The target is an ArdC family protein from Enterobacteriaceae: GSVEKYASSPFPVNAATGGHYNGVNIMLLWLAAEEKGYRSNRWLTYKQAQAVGGQVRKGESSSLGVIFKPFEKQAEDKSGSKLFDADGKPVMESRVMAKSLYLFNVEQCDSLPESVVGVTAVPLSQEDVDTVSTPVFN

The starting design is a helical minibinder of 84 residues: SRRLKRLLRRILKEIFEQLKTPKEYAIFVEELFAAFFLLAKKKKPSEEKIERIKKFEEKVYRELEKNPSEAFELLVEFLEEFFD

Predicted complex (target, then binder):
Amino acid sequence: GSVEKYASSPFPVNAATGGHYNGVNIMLLWLAAEEKGYRSNRWLTYKQAQAVGGQVRKGESSSLGVIFKPFEKQAEDKSGSKLFDADGKPVMESRVMAKSLYLFNVEQCDSLPESVVGVTAVPLSQEDVDTVSTPVFN
Amino acid sequence: SRRLKRLLRRILKEIFEQLKTPKEYAIFVEELFAAFFLLAKKKKPSEEKIERIKKFEEKVYRELEKNPSEAFELLVEFLEEFFD
């Protein structure tokens, strides 16, 4: 029978590892799926699709995800002068640098195992939504 | 568009409901803007667009601790413009 609601709430997962994407990647991949009309929340890199026995179809375009790399740099005042603490040691601050991660929805791939493709997205009822475990970001 | 704004609001609400501390909110906002600068850079944006993103980042940070609801609304508005 038909269901009355679509599963628009499931967070994106990596289809090869089963891991959930976190942080800003949730937004990026959810928007990409909506914009491009994908119903699956399962995503792969190009190499992951090959590793599980499939292939991204010719002509398909990736969607952007990000990897964050932490790094430290010495804090500066407004004039660009480097800051030092009371002991004369550099004051350090943590920063992040974003790097591109190129992802494909399983719907853009051929020859993926059924376990990787997963179940076709089924609209969720309110009861189904209430019983589904909430992803943990930590 | 109204549909995009509703979608962005829903997504941000669900993400913000998973965040529990001011530090977690700040980290999310930092990562969000780092991703925006990466996306903007790939499209070879004008200096005006880059400066607009920087000004918006400052505005969100000013509101984040004292007016989280306002910071949330600013993010929705900016994301709608950015992705439009």

The site combines a helical stretch of the target, carrying Val24, Met27, Leu28, Trp30, Leu31 and the acidic Glu34 and Glu35, with strands carrying Leu64, Val66, Phe68, Val96 and Ala98. Loop residues, including Val136 and Phe137, border it. The binder's first and fourth helices meet the helical stretch, while its second helix also reaches the strands. All structures here are computed, so read every effect on binding as a prediction rather than a measurement.

## Trial 1

Problem: Binder Glu31, in the second helix, rests against target Phe68. What happens with E31V?

Solution: Predicted affinity is far lower, and no reliable binding arrangement emerges. Valine is more hydrophobic, but it may be too short to replace glutamate here, and its branching near the backbone suits helices less well.

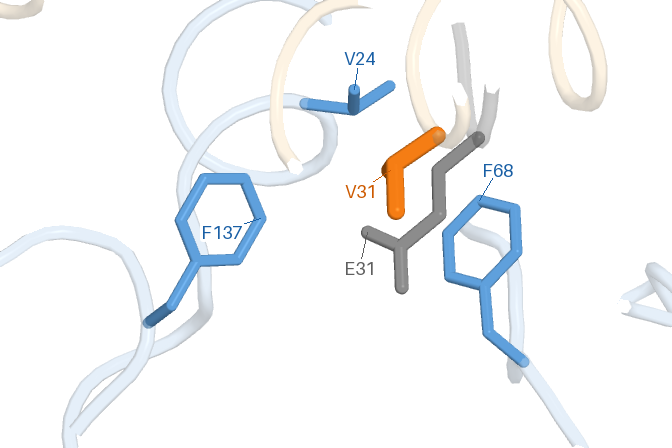
E31V near target Val24, Phe68 and Phe137, with the old side chain gray, the new one orange and target residues blue. Only one of the repeated predictions is pictured each time, with dashes for its possible hydrogen bonds; the text follows the consensus of the predictions, so the two can differ.

## Trial 2

Problem: Binder Leu8 and Ile11 both touch target Met27 and Leu31, and Ile11 also meets target Trp30. Binder Glu30 lies on target Val96. How does L8N/I11V/E30L fare?

Solution: The design is predicted to bind far worse and cannot be placed with confidence. A polar asparagine and a smaller valine plausibly weaken the first helix's hydrophobic face, though any of the edits could be responsible.

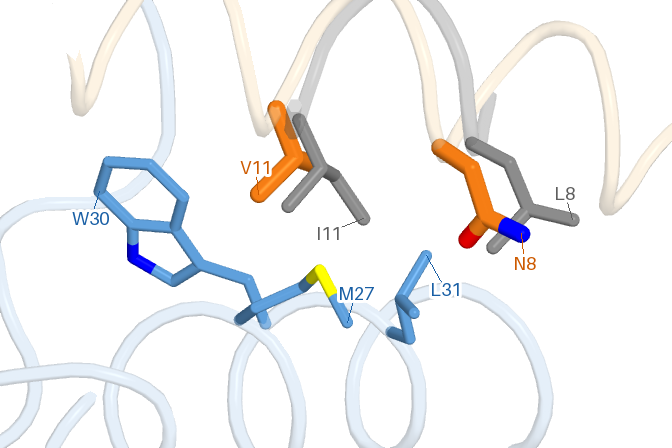
I11V and L8N beside target Met27, Trp30 and Leu31.

## Trial 3

Problem: Binder Leu32, Phe36 and Phe83 cover target Val24, Met27 and Leu31, respectively. What follows from L32E/F36Q/F83I?

Solution: Predicted affinity is much lower, with no dependable model of the complex. Burying a charge and an amide against nonpolar side chains is probably costly. The starting design remains the best design so far.

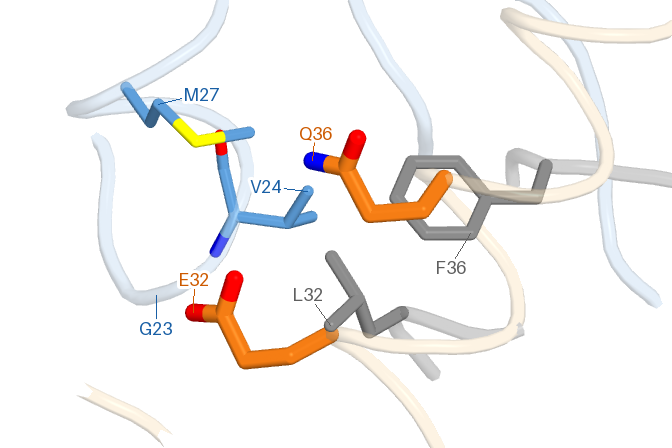
L32E and F36Q with target Gly23, Val24 and Met27.

## Trial 4

Problem: Binder Leu7 touches target Leu31 and Glu34, binder Ile15 meets target Ile26, and binder Glu31 meets target Phe68. What does L7R/I15L/E31Q do?

Solution: This design is predicted to bind better, and all three edits carry forward. Arg7 forms a salt bridge with target Glu34, while Leu15 and Gln31 keep their predecessors' partners. Pairing opposite charges is a likely contributor, although its effect is not isolated.

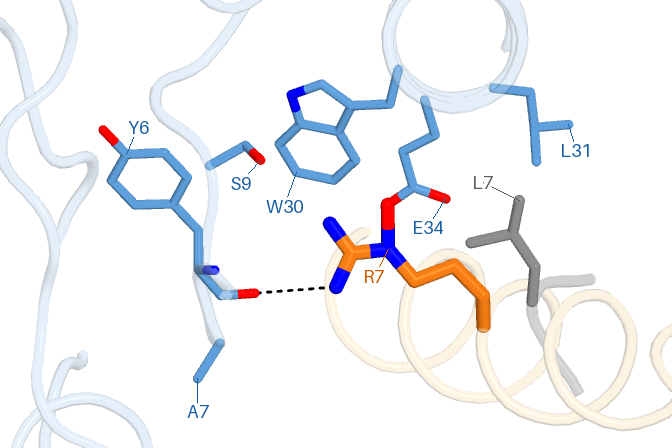
L7R among target residues including Trp30, Leu31 and Glu34.

## Trial 5

Problem: Binder Leu4 grazes target Leu31, and binder Leu39 touches target Leu64. Binder Glu30 makes a salt bridge to target Arg95 and lies on target Val96, hydrogen bonding to its backbone. How does L4F/E30Y/L39Q compare?

Solution: Predicted affinity is far lower. Phe4 meets target Leu31, Tyr30 adds target Phe68 while keeping the backbone bond, and Gln39 stays on target Leu64. However, the salt bridge disappears and the binder shifts, separating its Ile11 from target Leu31 and its Glu14 from target Trp30. The larger rings may gain local contact at the expense of overall fit.

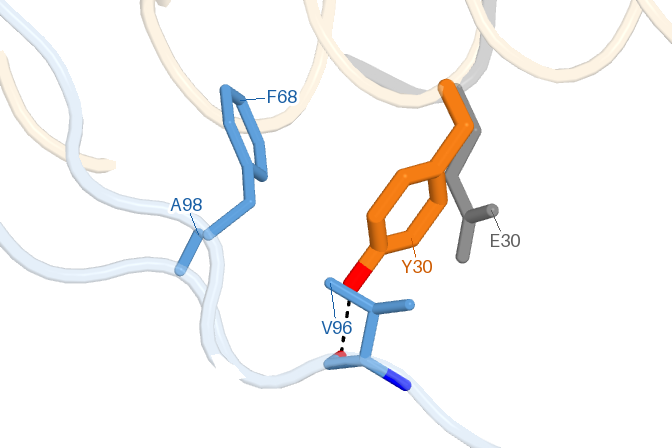
E30Y near target Phe68, Val96 and Ala98, with the old binder laid onto the new pose.

## Trial 6

Problem: Binder Arg10 brushes target Tyr6, binder Ile11 sits among target Met27, Trp30 and Leu31, and binder Ala35 touches target Val24 and Val66. What comes of R10I/I11V/A35E?

Solution: The variant is predicted to bind far worse, and its position on the target is uncertain. Glutamate would put a charge against two valines, a likely penalty, and shortening residue 11 may add to it.

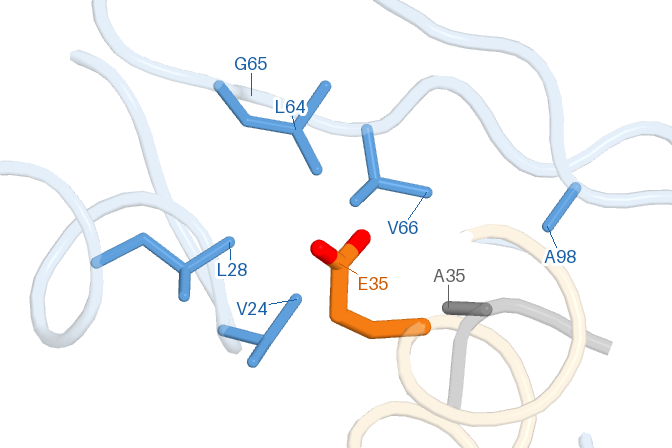
A35E with target residues including Val24, Leu28 and Val66.

## Trial 7

Problem: Binder Ala35 lies against target Val24 and Val66, whereas binder Phe37 and Glu58 have no lasting target contact. What is the effect of A35L/F37Y/E58R?

Solution: Predicted affinity is higher, making this the best design so far. Leu35 reaches target Leu28 instead of the valines, and neither Tyr37 nor Arg58 finds a steady partner. Binder Leu12, Phe28 and Ala34 gain contacts, while binder Phe36 and Leu39 lose theirs. Leucine may fill the hydrophobic space better, but the credit belongs to the set.

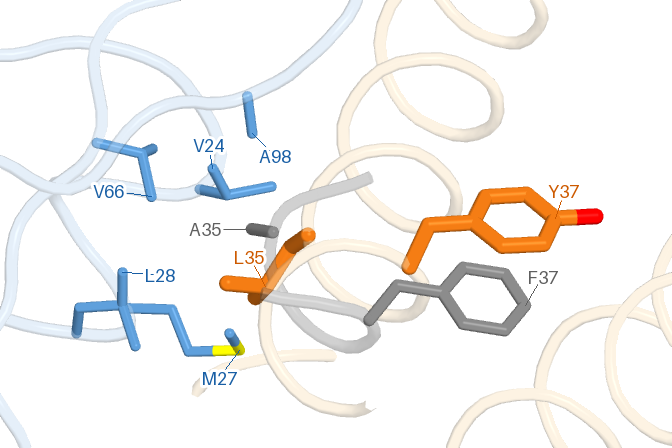
A35L and F37Y, with target residues including Val24, Leu28 and Val66.

## Trial 8

Problem: Binder Glu14, Gln18 and Leu35 touch target Trp30, Phe11 and Leu28, respectively. Where does E14A/Q18S/L35I lead?

Solution: It is predicted to bind much worse. The binder shifts, with Ala14 meeting target Val129 and Ser18 only skimming target residues 132 to 134. Ile35 touches target Val24, Leu28, Val66 and Phe68, but these wider contacts apparently cannot offset the disturbed fit.

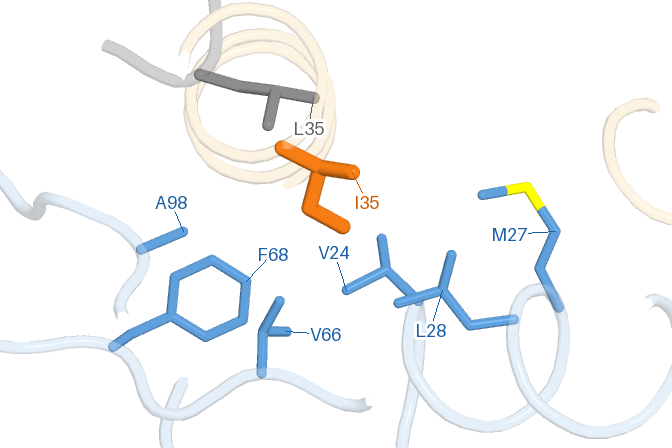
L35I amid target residues including Val24, Leu28, Val66 and Phe68.

## Trial 9

Problem: Binder Leu12 meets target Met27, binder Phe28 covers target Gly23 and Val24, and binder Leu35 reaches target Leu28. What about L12Q/F28L/L35T?

Solution: Predicted affinity is far lower. Binder Gln12 and Leu28 make no lasting contact, and Thr35 touches only target Val24. The combined loss of hydrophobic packing across two helices is the likely cause.

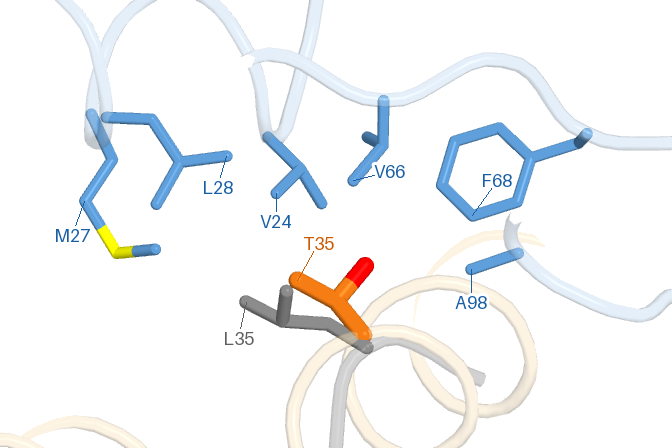
L35T near target residues including Val24, Met27 and Leu28.

## Trial 10

Problem: In the second helix, binder Phe28 sets its ring against target Gly23 and Val24. How does F28M alone fare?

Solution: The design is predicted to bind better, and F28M is kept. Met28 retains both partners and adds target Phe137. Binder Glu24 also gains that residue, and binder Leu15 and Leu19 gain target Val136. Flexible methionine probably leaves room for this target loop to settle against the binder.

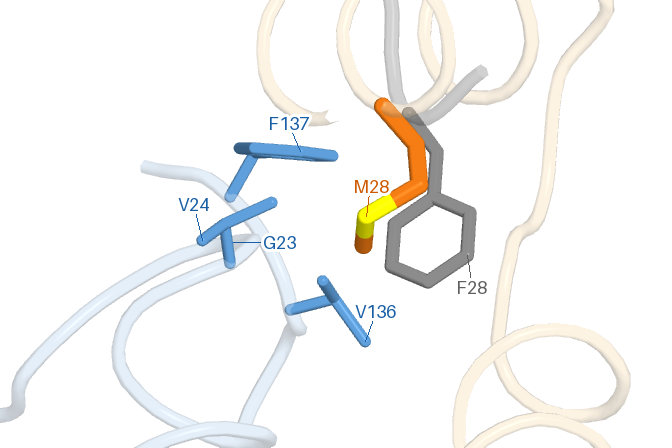
F28M with target Gly23, Val24, Val136 and Phe137.

## Trial 11

Problem: Binder Leu4 rests on target Leu31, binder Arg7 now forms salt bridges with target Glu34 and Glu35, and binder Lys41 grazes target Met97. What does L4H/R7H/K41W bring?

Solution: Predicted affinity is much lower. His4 moves to target Glu35, His7 hydrogen bonds to target Glu34, and Trp41 has no steady partner. Contacts with target Val136 and Phe137 also thin out. Mostly uncharged at neutral pH, histidine is probably a poor substitute for arginine beside these acids, though the other edits may contribute.

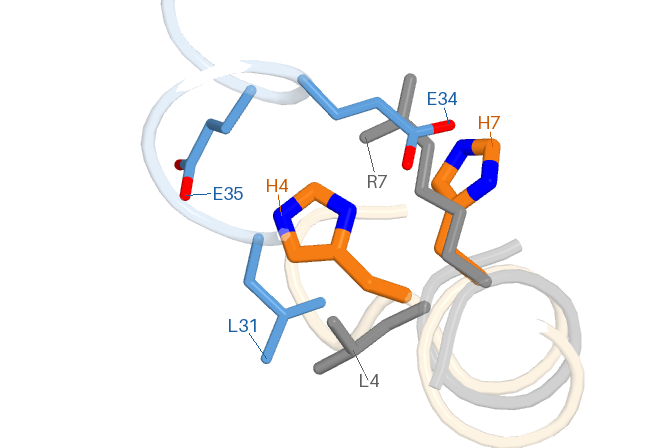
R7H and L4H beside target Leu31, Glu34 and Glu35.

## Trial 12

Problem: Binder Glu14, in the first helix, lies against target Ser8 and Trp30. What happens with E14I?

Solution: Predicted affinity is about the same, and the edit is not kept. Ile14 still touches target Trp30, while binder Gln18 trades target Phe11 for Val136. This suggests that a negative charge is unnecessary here.

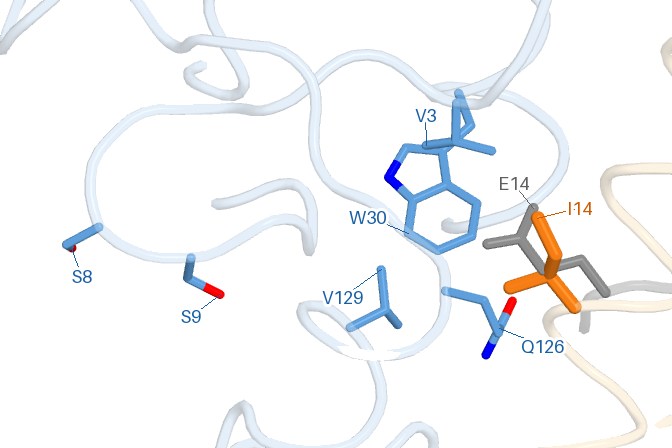
E14I among target residues including Ser8 and Trp30.

## Trial 13

Problem: Binder Leu4, Leu35 and Leu79, each on a different helix, meet target Leu31, Leu28 and Met27, respectively. How does L4Q/L35A/L79Y compare?

Solution: It is predicted to bind far worse, with no trustworthy placement. Earlier designs accommodate Ala35, so the polar glutamine or bulky tyrosine may share the blame for disrupting the nonpolar interface.

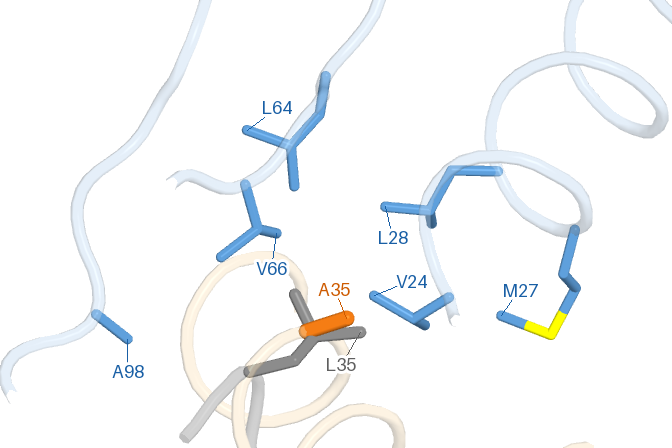
L35A with target residues including Val24, Leu28 and Val66.

## Trial 14

Problem: Binder Ala34 nestles among target Phe68, Val96, Met97 and Ala98, and binder Lys42 hydrogen bonds to target Ser100 and Tyr102. Binder Arg58 now pairs with target Glu76 and touches target Gly80. What follows from A34V/K42M/R58D?

Solution: Predicted affinity is far lower. Val34 keeps only target Phe68 and Ala98, Met42 exchanges the hydrogen bonds for contact with target Leu64, and Asp58 has no steady partner. Crowding against the strands and the loss of polar links could both matter.

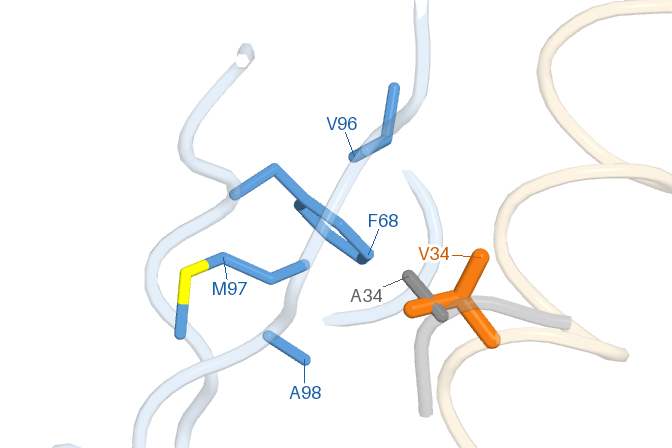
A34V against target Phe68, Val96, Met97 and Ala98.

## Trial 15

Problem: Binder Val29, in the second helix, makes no consistent contact with the target. What does V29A do?

Solution: Predicted binding is essentially unchanged, and valine stays. Alanine also remains out of contact, which probably explains the tolerance.

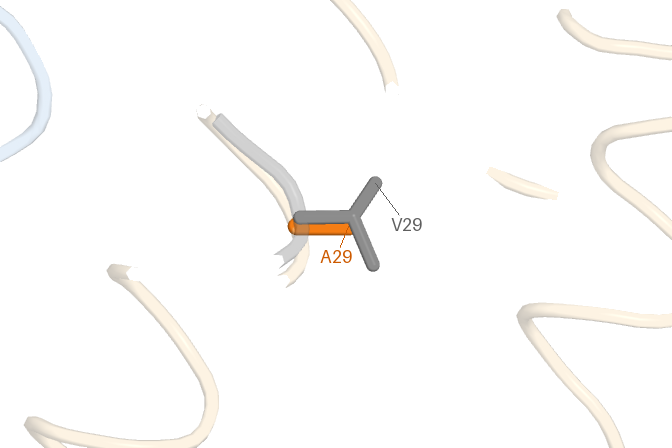
V29A, with no target residue near enough to draw.

## Trial 16

Problem: Binder Arg7 pairs with target Glu34 and Glu35, and binder Leu15 touches target Ile26, Met27 and Val136. Binder Gln31 meets target Val24, Phe68 and Phe137 and hydrogen bonds to that valine's backbone. What comes of R7L/L15I/Q31E?

Solution: Restoring these starting residues gives a design predicted to bind worse. Leu7 touches target Tyr6, Leu31 and Glu34 without salt bridges, Ile15 loses target Val136, and Glu31 loses the hydrogen bond and target Phe137. Glutamine's amide can donate a hydrogen bond where charged glutamate cannot, which may account for part of the difference.

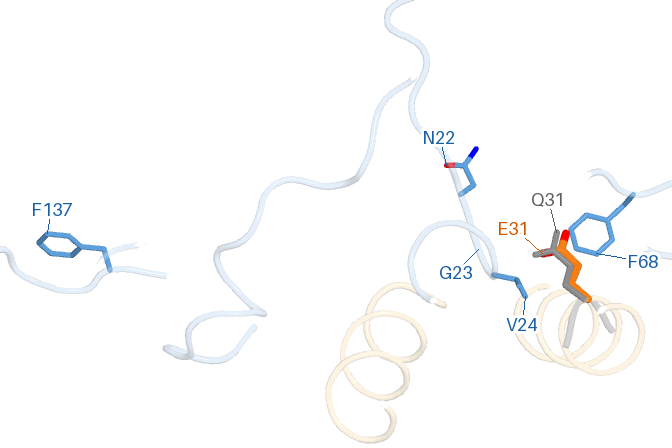
Q31E near target residues including Val24, Phe68 and Phe137.

## Trial 17

Problem: Binder Glu17, in the first helix, has no steady partner on the target. What is the effect of E17G?

Solution: Predicted affinity is lower. Gly17 is likewise out of contact, but binder Glu14 loses target Trp30, and binder Leu15 and Leu19 lose target Val136. Glycine's flexibility may loosen the helix that positions these neighbors.

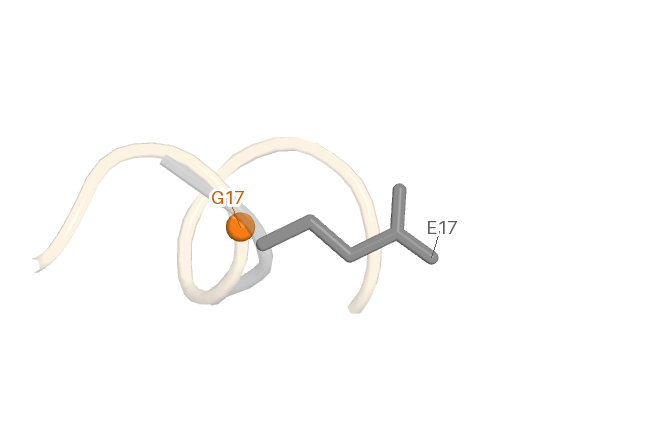
E17G, with no target residue close enough to show.

## Trial 18

Problem: Binder Glu14 touches target Ser8 and Trp30, binder loop residue Leu19 covers target Val136 and Phe137, and binder Leu35 meets target Leu28. How does E14Q/L19V/L35F fare?

Solution: The variant is predicted to bind far worse. Gln14 scarcely reaches target Trp30, Val19 loses the target loop, and Phe35 spreads across target Val24, Met27, Leu28 and Val66. Binder Leu12, Leu15 and Ile27 also lose contacts, suggesting that the ring displaces its neighbors, that valine is too short, or both.

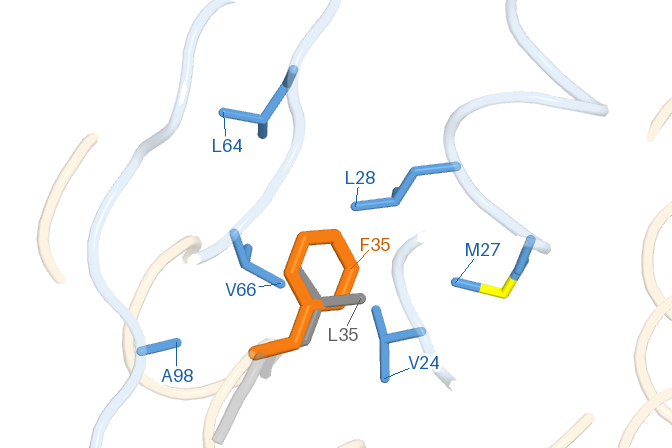
L35F amid target residues including Val24, Met27, Leu28 and Val66.

## Trial 19

Problem: Binder Ile27, in the second helix, leans on target Phe137. What happens with I27K?

Solution: Predicted affinity is similar, and isoleucine stays. Lys27 still touches target Phe137, presumably through the hydrocarbon stretch of its side chain, leaving its charge in water.

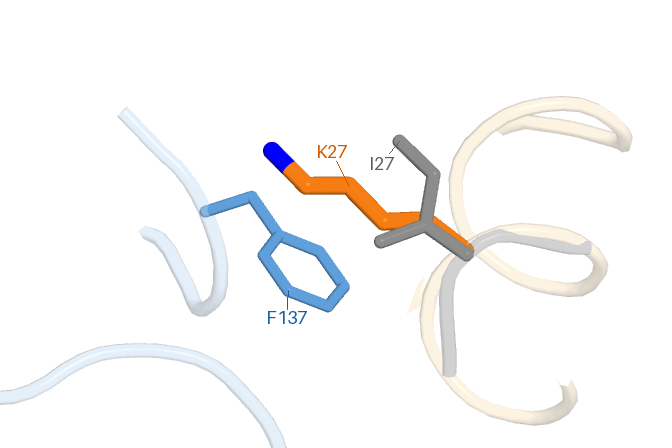
I27K beside target Phe137.

## What the predictions favor

The best design overall comes from trial 10. It carries L7R/I15L/F28M/E31Q/A35L/F37Y/E58R, has a confidently modeled interface and is predicted to bind far better than the start.

Its sequence is: SRRLKRRLRRILKELFEQLKTPKEYAIMVEQLFALFYLLAKKKKPSEEKIERIKKFERKVYRELEKNPSEAFELLVEFLEEFFD

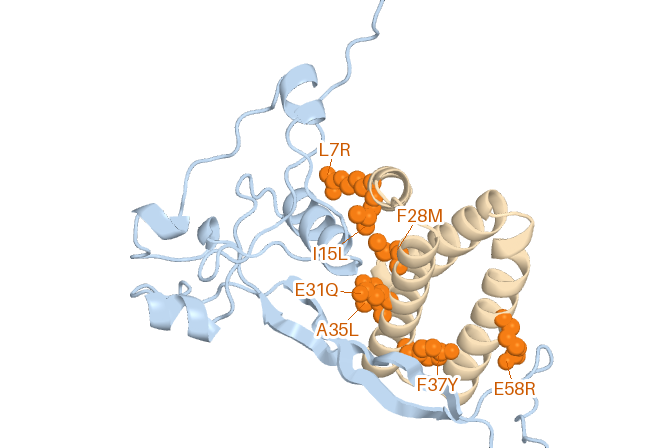
The final complex, with the target pale blue, the binder pale orange and side chains that differ from the start as orange spheres.

The predictions favor a hydrophobic face over the target's helical stretch, built from binder Leu4, Leu8, Ile11, Leu12, Leu15, Leu32, Leu35, Leu79 and Phe83. Leucine looks best at position 35, although every substitution there comes with other edits. The clearest single preference is flexible methionine at binder position 28, which joins Leu15 and Leu19 in engaging the target's Val136 and Phe137 loop.

Among polar links, the models favor a positive charge at binder position 7 for target Glu34 and Glu35, and an amide at 31 for the backbone of target Val24. They also favor keeping binder Lys42 for target Ser100 and Tyr102, binder Arg58 for target Glu76, and a small residue at 34 against the strands. These preferences rest largely on grouped edits. Binder positions 14, 27 and 29 each tolerate a substitution.

The predictions argue against polar or charged residues in the hydrophobic center, valine at binder position 31, and glycine at 17, even though that position makes no steady contact. They also caution against adding bulk for one side chain's contacts when the rest of the interface loses its fit.